The target was bacterial L-rhamnose mutarotase.

Target sequence: MIRQGLVLRLKPGALAEYVRHHDSIPTDWPDLAAALKVSGVKTIRTFEADPLLFLYAEVDDEGAFARLWDSDPHKKWAQVMAPLIELDADNKPDARFIPQVFNFEA

Starting binder sequence: SEKREEARNMSLEEWEQALEEAIDEFERLAKEDKEKAIEFAKEFADDYGLNEDLLEDAIEEIKKADEVKEQKDRFIYLLYRNYGPFMIALI

Computed backbone of the complex, before any changes:
């Protein structure tokens, strides 16, 4: 099991549309939901402090997100998401991995 | 380099296509000769400004792999380690 944290920045005003698209996944994007499962993505939890999103994921192995990225459903999904994500100085999504610094299991 | 500057200015869609083309070309070369695939990975990494330490790790893993599928997987993981935040940001 791999635990991955990420912070990303939304474009101004994009939060509502970002949330709406994700809420629609079970009904409008069943192939994406299947691709997540087959790729080995176990959980994704996303928290907002607009314009920042903080994502936490648990995946089977290091290759899970790469397999998802290479899937047709994700390629279509990325086209919908890309306009919502702010870009950095290099014209790439303004996002970075953030390390885990504490783990507690009751 | 001209390729590195071009990569810096690519849109996200152009990046996705470039990665897919690179994976396909790596696999094609690996079927011919693992050393050709390794040279392609080095050239791609230089052209696109990939992290040198991650490249060295990937090359070591590719050299140990006997099968093309495993060699291709190690190249894909190199790309993920360099572009992973971009990949996850679009989920």
């Amino acid at each position: 099991m791999i635990r991955q944290g990420l912070v990303l920045r939304l474009k101004p005003g994009a939060l509502a549309e970002y949330v709406r698209h994700h809420d629609s996944i079970p009904t409008d994007w069943p192939d994406l939901a299947a691709a997540l499962k087959v790729s080995g993505v176990k959980t994704i939890r996303t928290f907002e402090a607009d314009p920042l999103l903080f994502l936490y994921a648990e995946v089977d192995d290091e290759g899970a997100f790469a397999r998802l990225w290479d899937s047709d459903p994700h390629k279509k999904w990325a086209q919908v998401m890309a306009p919502l994500i702010e870009l950095d100085a290099d014209n790439k999504p303004d996002a970075r991995f953030i390390p885990q610094v504490f783990n507690f299991e009751a | 380099s001209e390729k590195r500057e071009e990569a810096r200015n690519m849109s996200l869609e152009e990046w996705e296509q470039a990665l897919e083309e690179a994976i396909d070309e790596f696999e094609r070369l690996a079927k011919e000769d693992k050393e050709k695939a390794i040279e392609f990975a080095k050239e791609f990494a230089d052209d696109y400004g990939l992290n040198e330490d991650l490249l060295e790790d990937a090359i070591e893993e590719i050299k140990k792999a006997d099968e093309v599928k495993e060699q291709k997987d190690r190249f894909i993981y190199l790309l993920y380690r360099n572009y992973g935040p971009f990949m996850i940001a679009l989920i």

All structures and effects on binding were predicted by computer rather than measured.

## Design 1: P85F

P85, in the binder's last helix, rested against target A95, R96 and F97. Relative to the starting binder, P85F likely disfavored complex formation. The variant could not be placed reliably on the target. Proline's compact ring may have fitted against this strand where a projecting phenyl ring could not.

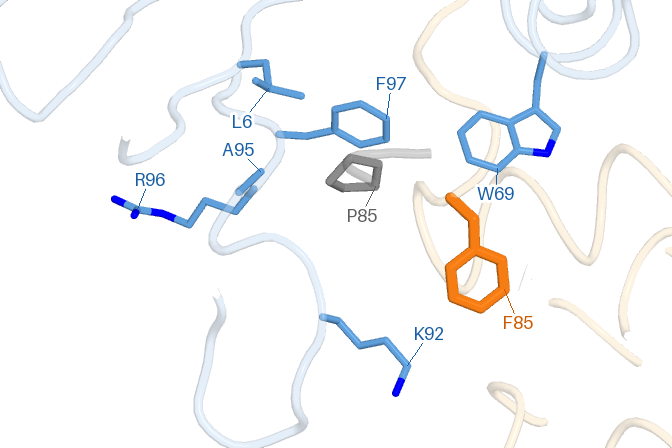
P85F laid onto the earlier design's pose, with the old side chain gray, the new one orange and target residues, including A95, R96 and F97, blue. In every panel, a dashed line is a polar contact in that particular model; some don't hold up in repeat predictions, and the text doesn't count them.

## Design 2: W15R

W15, in the binder's second helix, lay against target K92. The W15R variant's engagement with the target likely faded. Its binding geometry was uncertain, but a positive charge beside the lysine was a plausible source of repulsion.

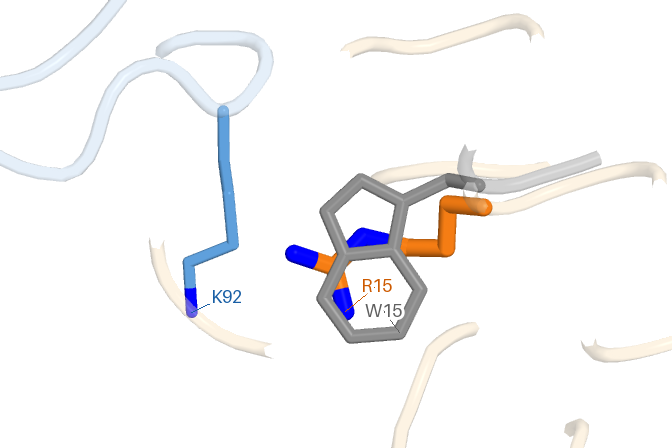
W15R beside target K92.

## Design 3: S11H

S11, in the loop before the binder's second helix, only grazed target N91. Carrying S11H, the binder was predicted to attach less firmly. No dependable structure of the complex emerged, and the serine's faint contact did not explain the loss.

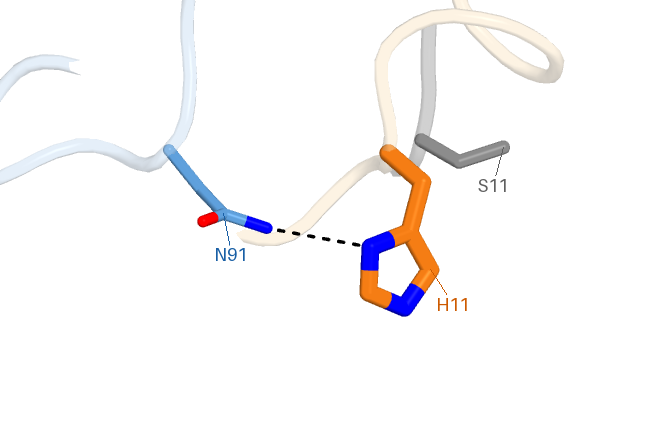
S11H near target N91.

## Design 4: M87F

M87, in the binder's last helix, leaned on target W69. With M87F applied, binding was presumably maintained, and the starting binder remained the running best. Phenylalanine kept the W69 contact and also reached target A66, suggesting that either large nonpolar side chain could cover this surface.

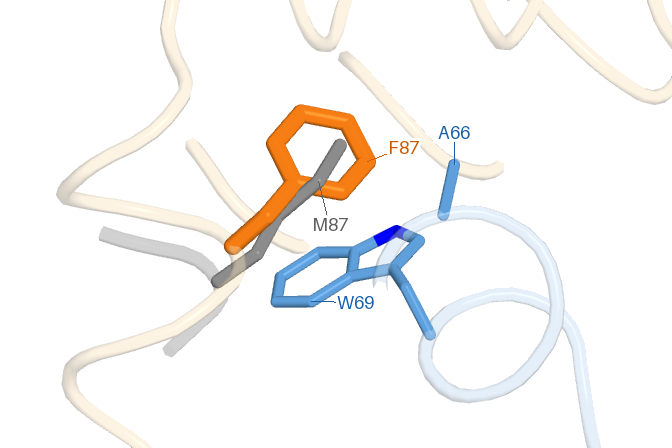
M87F with target A66 and W69.

## Design 5: I91K

The binder's C-terminal residue, I91, nestled against target F65 and L68, while its backbone hydrogen-bonded to target Y18 and H22. I91K likely hindered complex formation. The new contacts could not be established, but burying a charged amine among nonpolar side chains would probably have been costly.

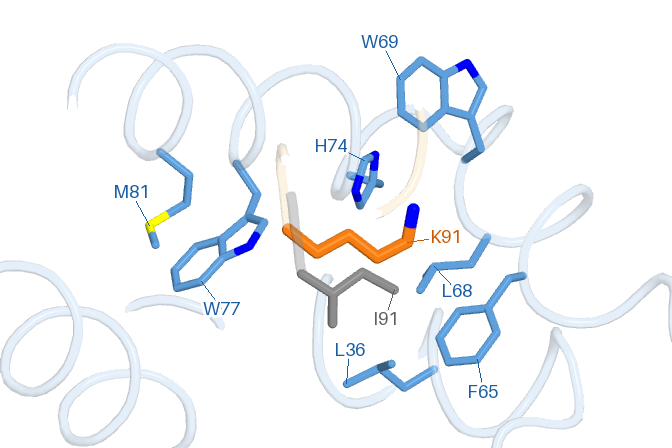
I91K among target residues including F65, L68, W69 and W77.

## Design 6: G84W

G84, in the binder's last helix, made marginal contact with target F97. The G84W variant's hold on the target likely weakened. Its position was unresolved, though a site holding glycine may simply have lacked room for an indole ring.

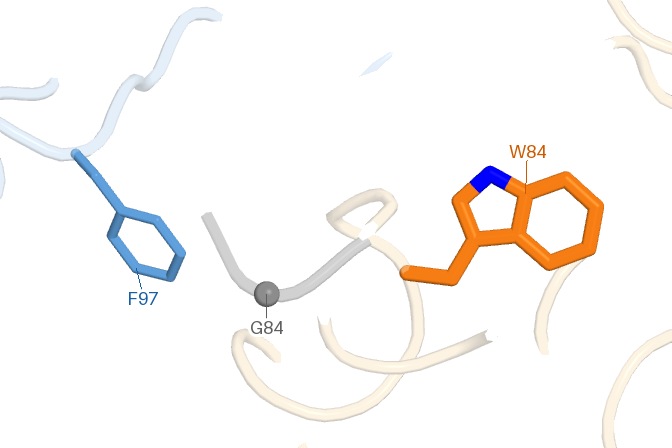
G84W laid onto the earlier design's pose, beside target F97.

## Design 7: Y80N

Y80, one turn earlier in the same binder helix, covered target F65 and A66. With Y80N, the binder was expected to attach less tightly. No trustworthy arrangement was obtained, but short, polar asparagine probably could not replace the broad ring against this nonpolar patch.

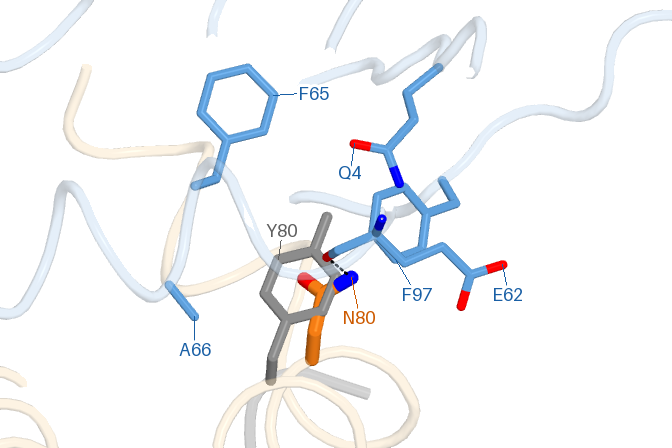
Y80N with target residues including F65, A66 and F97.

## Design 8: M87S

This replacement put serine in place of binder M87, the methionine lying against target W69. With M87S applied, binding was presumably reduced, and the bound geometry was left in doubt. Since phenylalanine had been tolerated, the position seemed to need enough nonpolar bulk to cover the tryptophan.

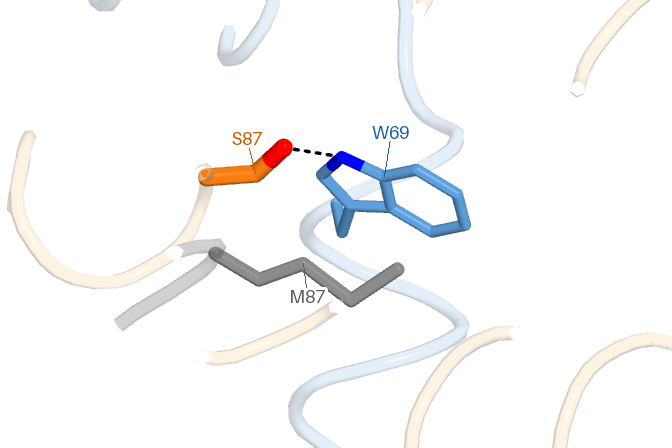
M87S beside target W69.

## Design 9: A89K

A89, near the end of the binder's last helix, touched target P93. A89K likely worked against complex formation, so the running best was still the starting binder. The variant had no well-defined place on the target. A long, charged side chain may have been unable to fit where a methyl group had sat.

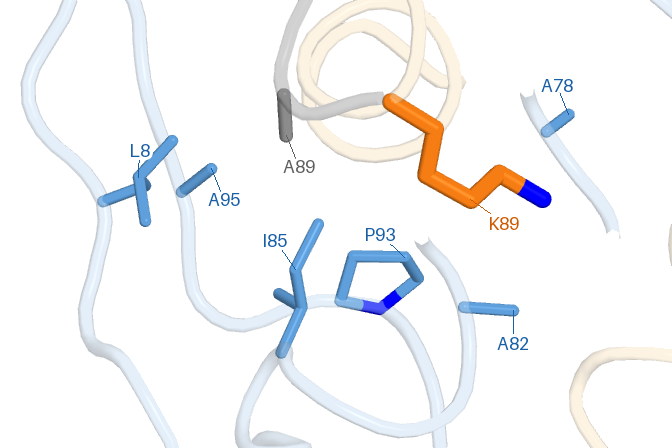
A89K among target residues including L8, I85 and P93.

## Design 10: W15Q

Here glutamine replaced binder W15, whose ring lay along target K92. The W15Q variant's engagement likely remained steady, and the replacement was not kept. Q15 hydrogen-bonded to K92 and to the backbone of target N91, while several contacts shifted elsewhere. These polar bonds may have made up for the lost ring, which would point to charge as arginine's problem in design 2.

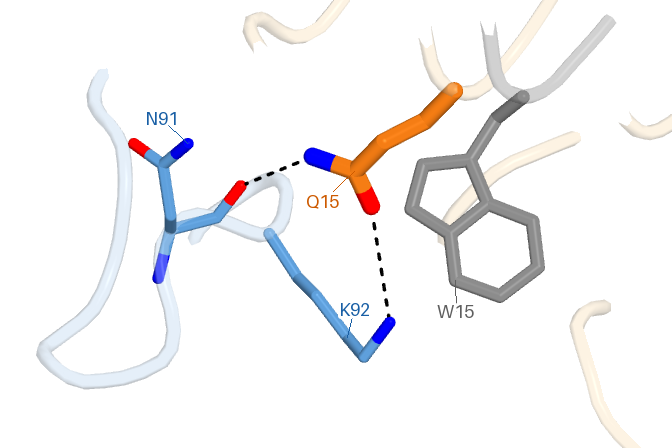
W15Q with target N91 and K92.

## Design 11: F86Y

F86, in the binder's last helix, pressed against target K92 and P93. Carrying F86Y, the binder was predicted to attach far more firmly, and this design became the running best.

Tyrosine kept the same partners. Elsewhere, binder K72 formed a salt bridge with target D70, binder I76 also met D70, and binder A89 reached target L8. The binder lost the backbone hydrogen bond between its R8 and target K92, the contact of its E16 with target W69, and the salt bridge of its E20 with target K75. The hydroxyl may have suited this partly polar loop and shifted the binder's seating, but the local contacts did not explain so large a gain.

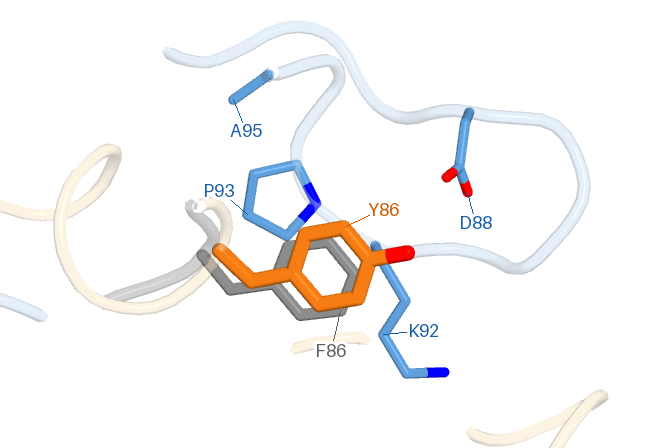
F86Y with target D88, K92, P93 and A95.

## Design 12: E20W

In the running best, E20 of the binder's second helix touched target K75 without forming a salt bridge. With E20W added, binding was presumably enhanced, and the replacement was carried forward with F86Y.

W20 lay against target W69 and K75 and hydrogen-bonded to the W69 backbone. Binder E16 regained contact with W69, while binder Y77 settled against target E62, gaining a hydrogen bond there and losing one to target R67. Tryptophan probably suited the site because it offered both a broad nonpolar face and a hydrogen-bond donor, neither of which the glutamate side chain supplied.

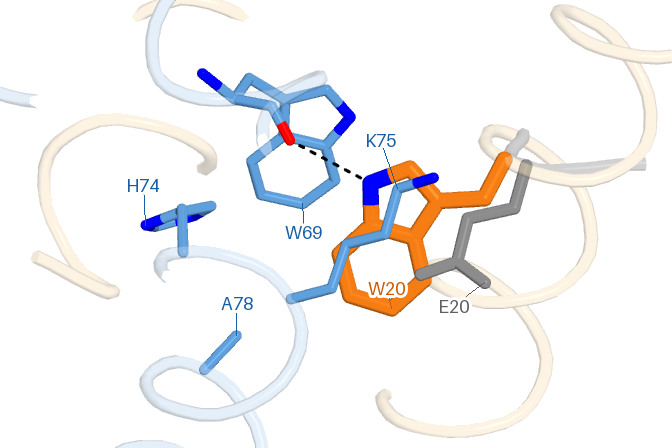
E20W with target W69, H74, K75 and A78.

## Design 13: E16M

Binder E16, one helical turn from W20, rested on target W69. E16M likely favored complex formation by a wide margin, and F86Y/E20W/E16M became the running best.

Methionine kept the W69 contact and extended to target A78, Q79 and A82, although binder I23 lost touch with target D70. A flexible, uncharged side chain could plausibly spread over this largely nonpolar surface without the cost of stripping water from a carboxylate.

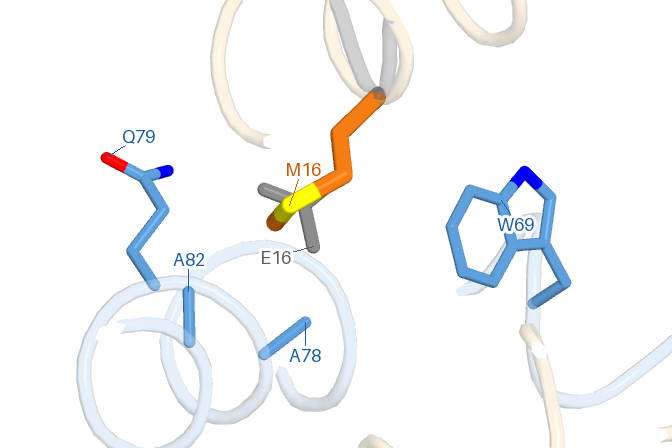
E16M with target W69, A78, Q79 and A82.

## Design 14: I76M

I76, in the binder's last helix, contacted target A66 and D70. The I76M variant's engagement likely held steady, so isoleucine was retained. M76 kept only the D70 contact. Binder L90 gained a backbone hydrogen bond to target H74, while binder M16, Y77 and Y80 parted from target A82, G63 and A66, respectively. These changes may have roughly balanced.

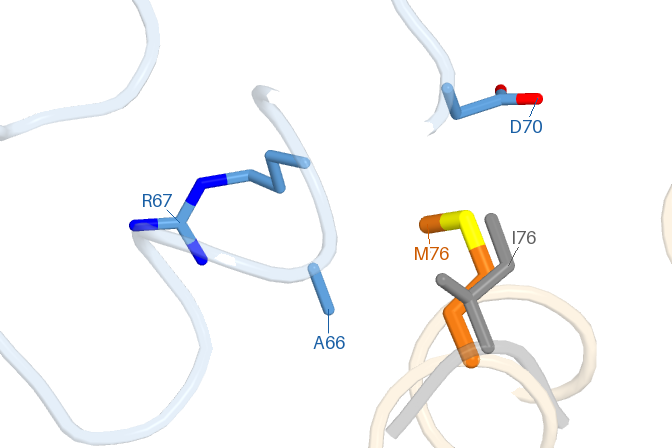
I76M with target A66, R67 and D70.

## Design 15: M10H

M10, in the loop before the binder's second helix, made a backbone hydrogen bond to target N91. Carrying M10H, the binder was expected to attach about as firmly, and the running best stood. H10 merely brushed target D90, N91 and K92. Binder R8 lost contact with D90, and binder Y80 gained one with target F97. The lost hydrogen bond apparently mattered little or was compensated.

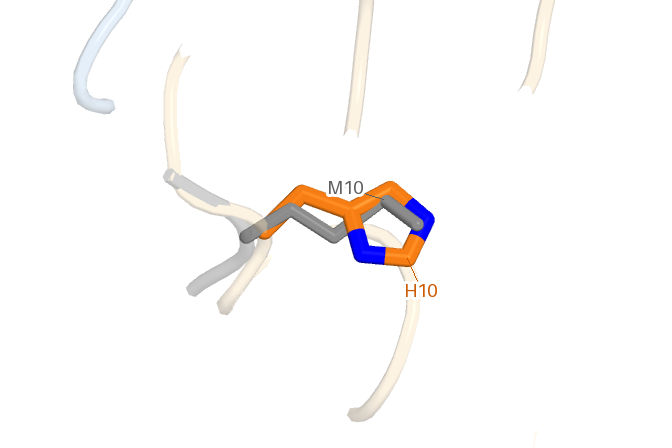
M10H, with no target residue close enough to be drawn.

## Design 16: L90R

In the running best, L90 at the end of the binder's last helix sat among target W69, M81, A82 and P93. With L90R applied, binding was presumably much reduced, and the replacement was dropped.

Arginine touched target A78 and A82 and made a backbone hydrogen bond to target W77, but left leucine's other partners. Binder L12 also lost target A82 and L87, and binder M10 lost its bond to target N91. New contacts from binder I23 to target D70 and binder I91 to target Y18 evidently did not compensate. The likely cause was a long, charged side chain in a hydrophobic pocket.

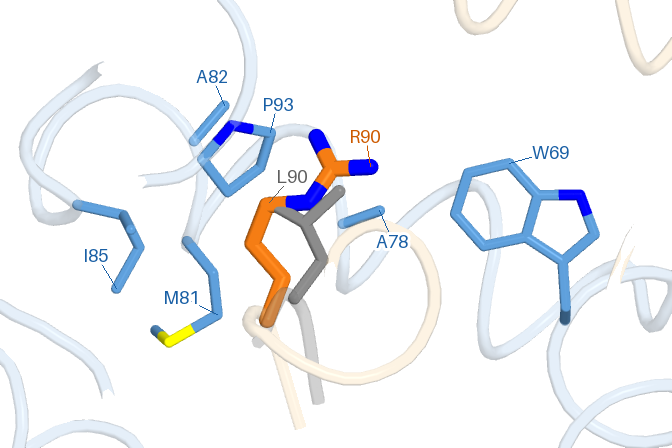
L90R among target residues including W69, A78, M81, A82 and P93.

## What the predictions favored

The best design overall was E16M/E20W/F86Y, predicted to bind far better than the starting binder.

Its sequence: SEKREEARNMSLEEWMQALWEAIDEFERLAKEDKEKAIEFAKEFADDYGLNEDLLEDAIEEIKKADEVKEQKDRFIYLLYRNYGPYMIALI

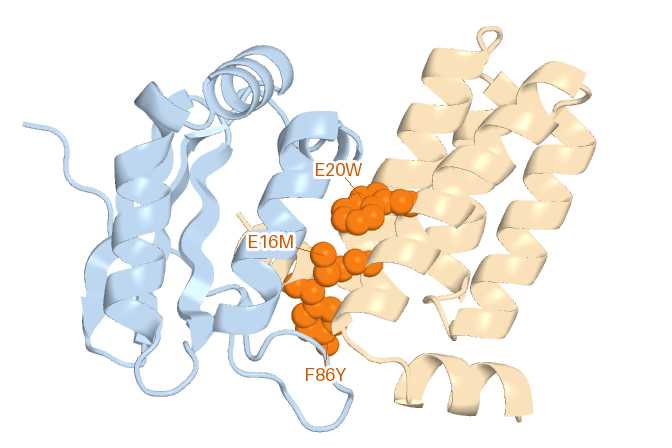
The whole final complex, with the target pale blue, the binder pale orange and the side chains of E16M/E20W/F86Y as orange spheres.

The binder's last helix and C-terminus carried much of the modelled interface. There the predictions favored an aromatic ring at 80 against target F65 and A66, a large nonpolar side chain at 87 against target W69, and aliphatic side chains at 90 and 91. Tyrosine was strongly preferred to phenylalanine at 86, beside target K92 and P93. Compact G84, P85 and A89 each fared better than the one larger residue tried. Binder I88 touched target L6, L55, F65 and F97, but was never varied.

On the binder's second helix, the predictions favored methionine at 16 and tryptophan at 20 over glutamate, adding nonpolar cover around target W69 and A78. Position 15 accepted tryptophan or glutamine. Elsewhere, position 76 accepted isoleucine or methionine, and position 10 methionine or histidine.

The predictions disfavored positive side chains at binder positions 15, 89, 90 and 91, bulky rings at 11, 84 and 85, and small polar residues at 80 and 87.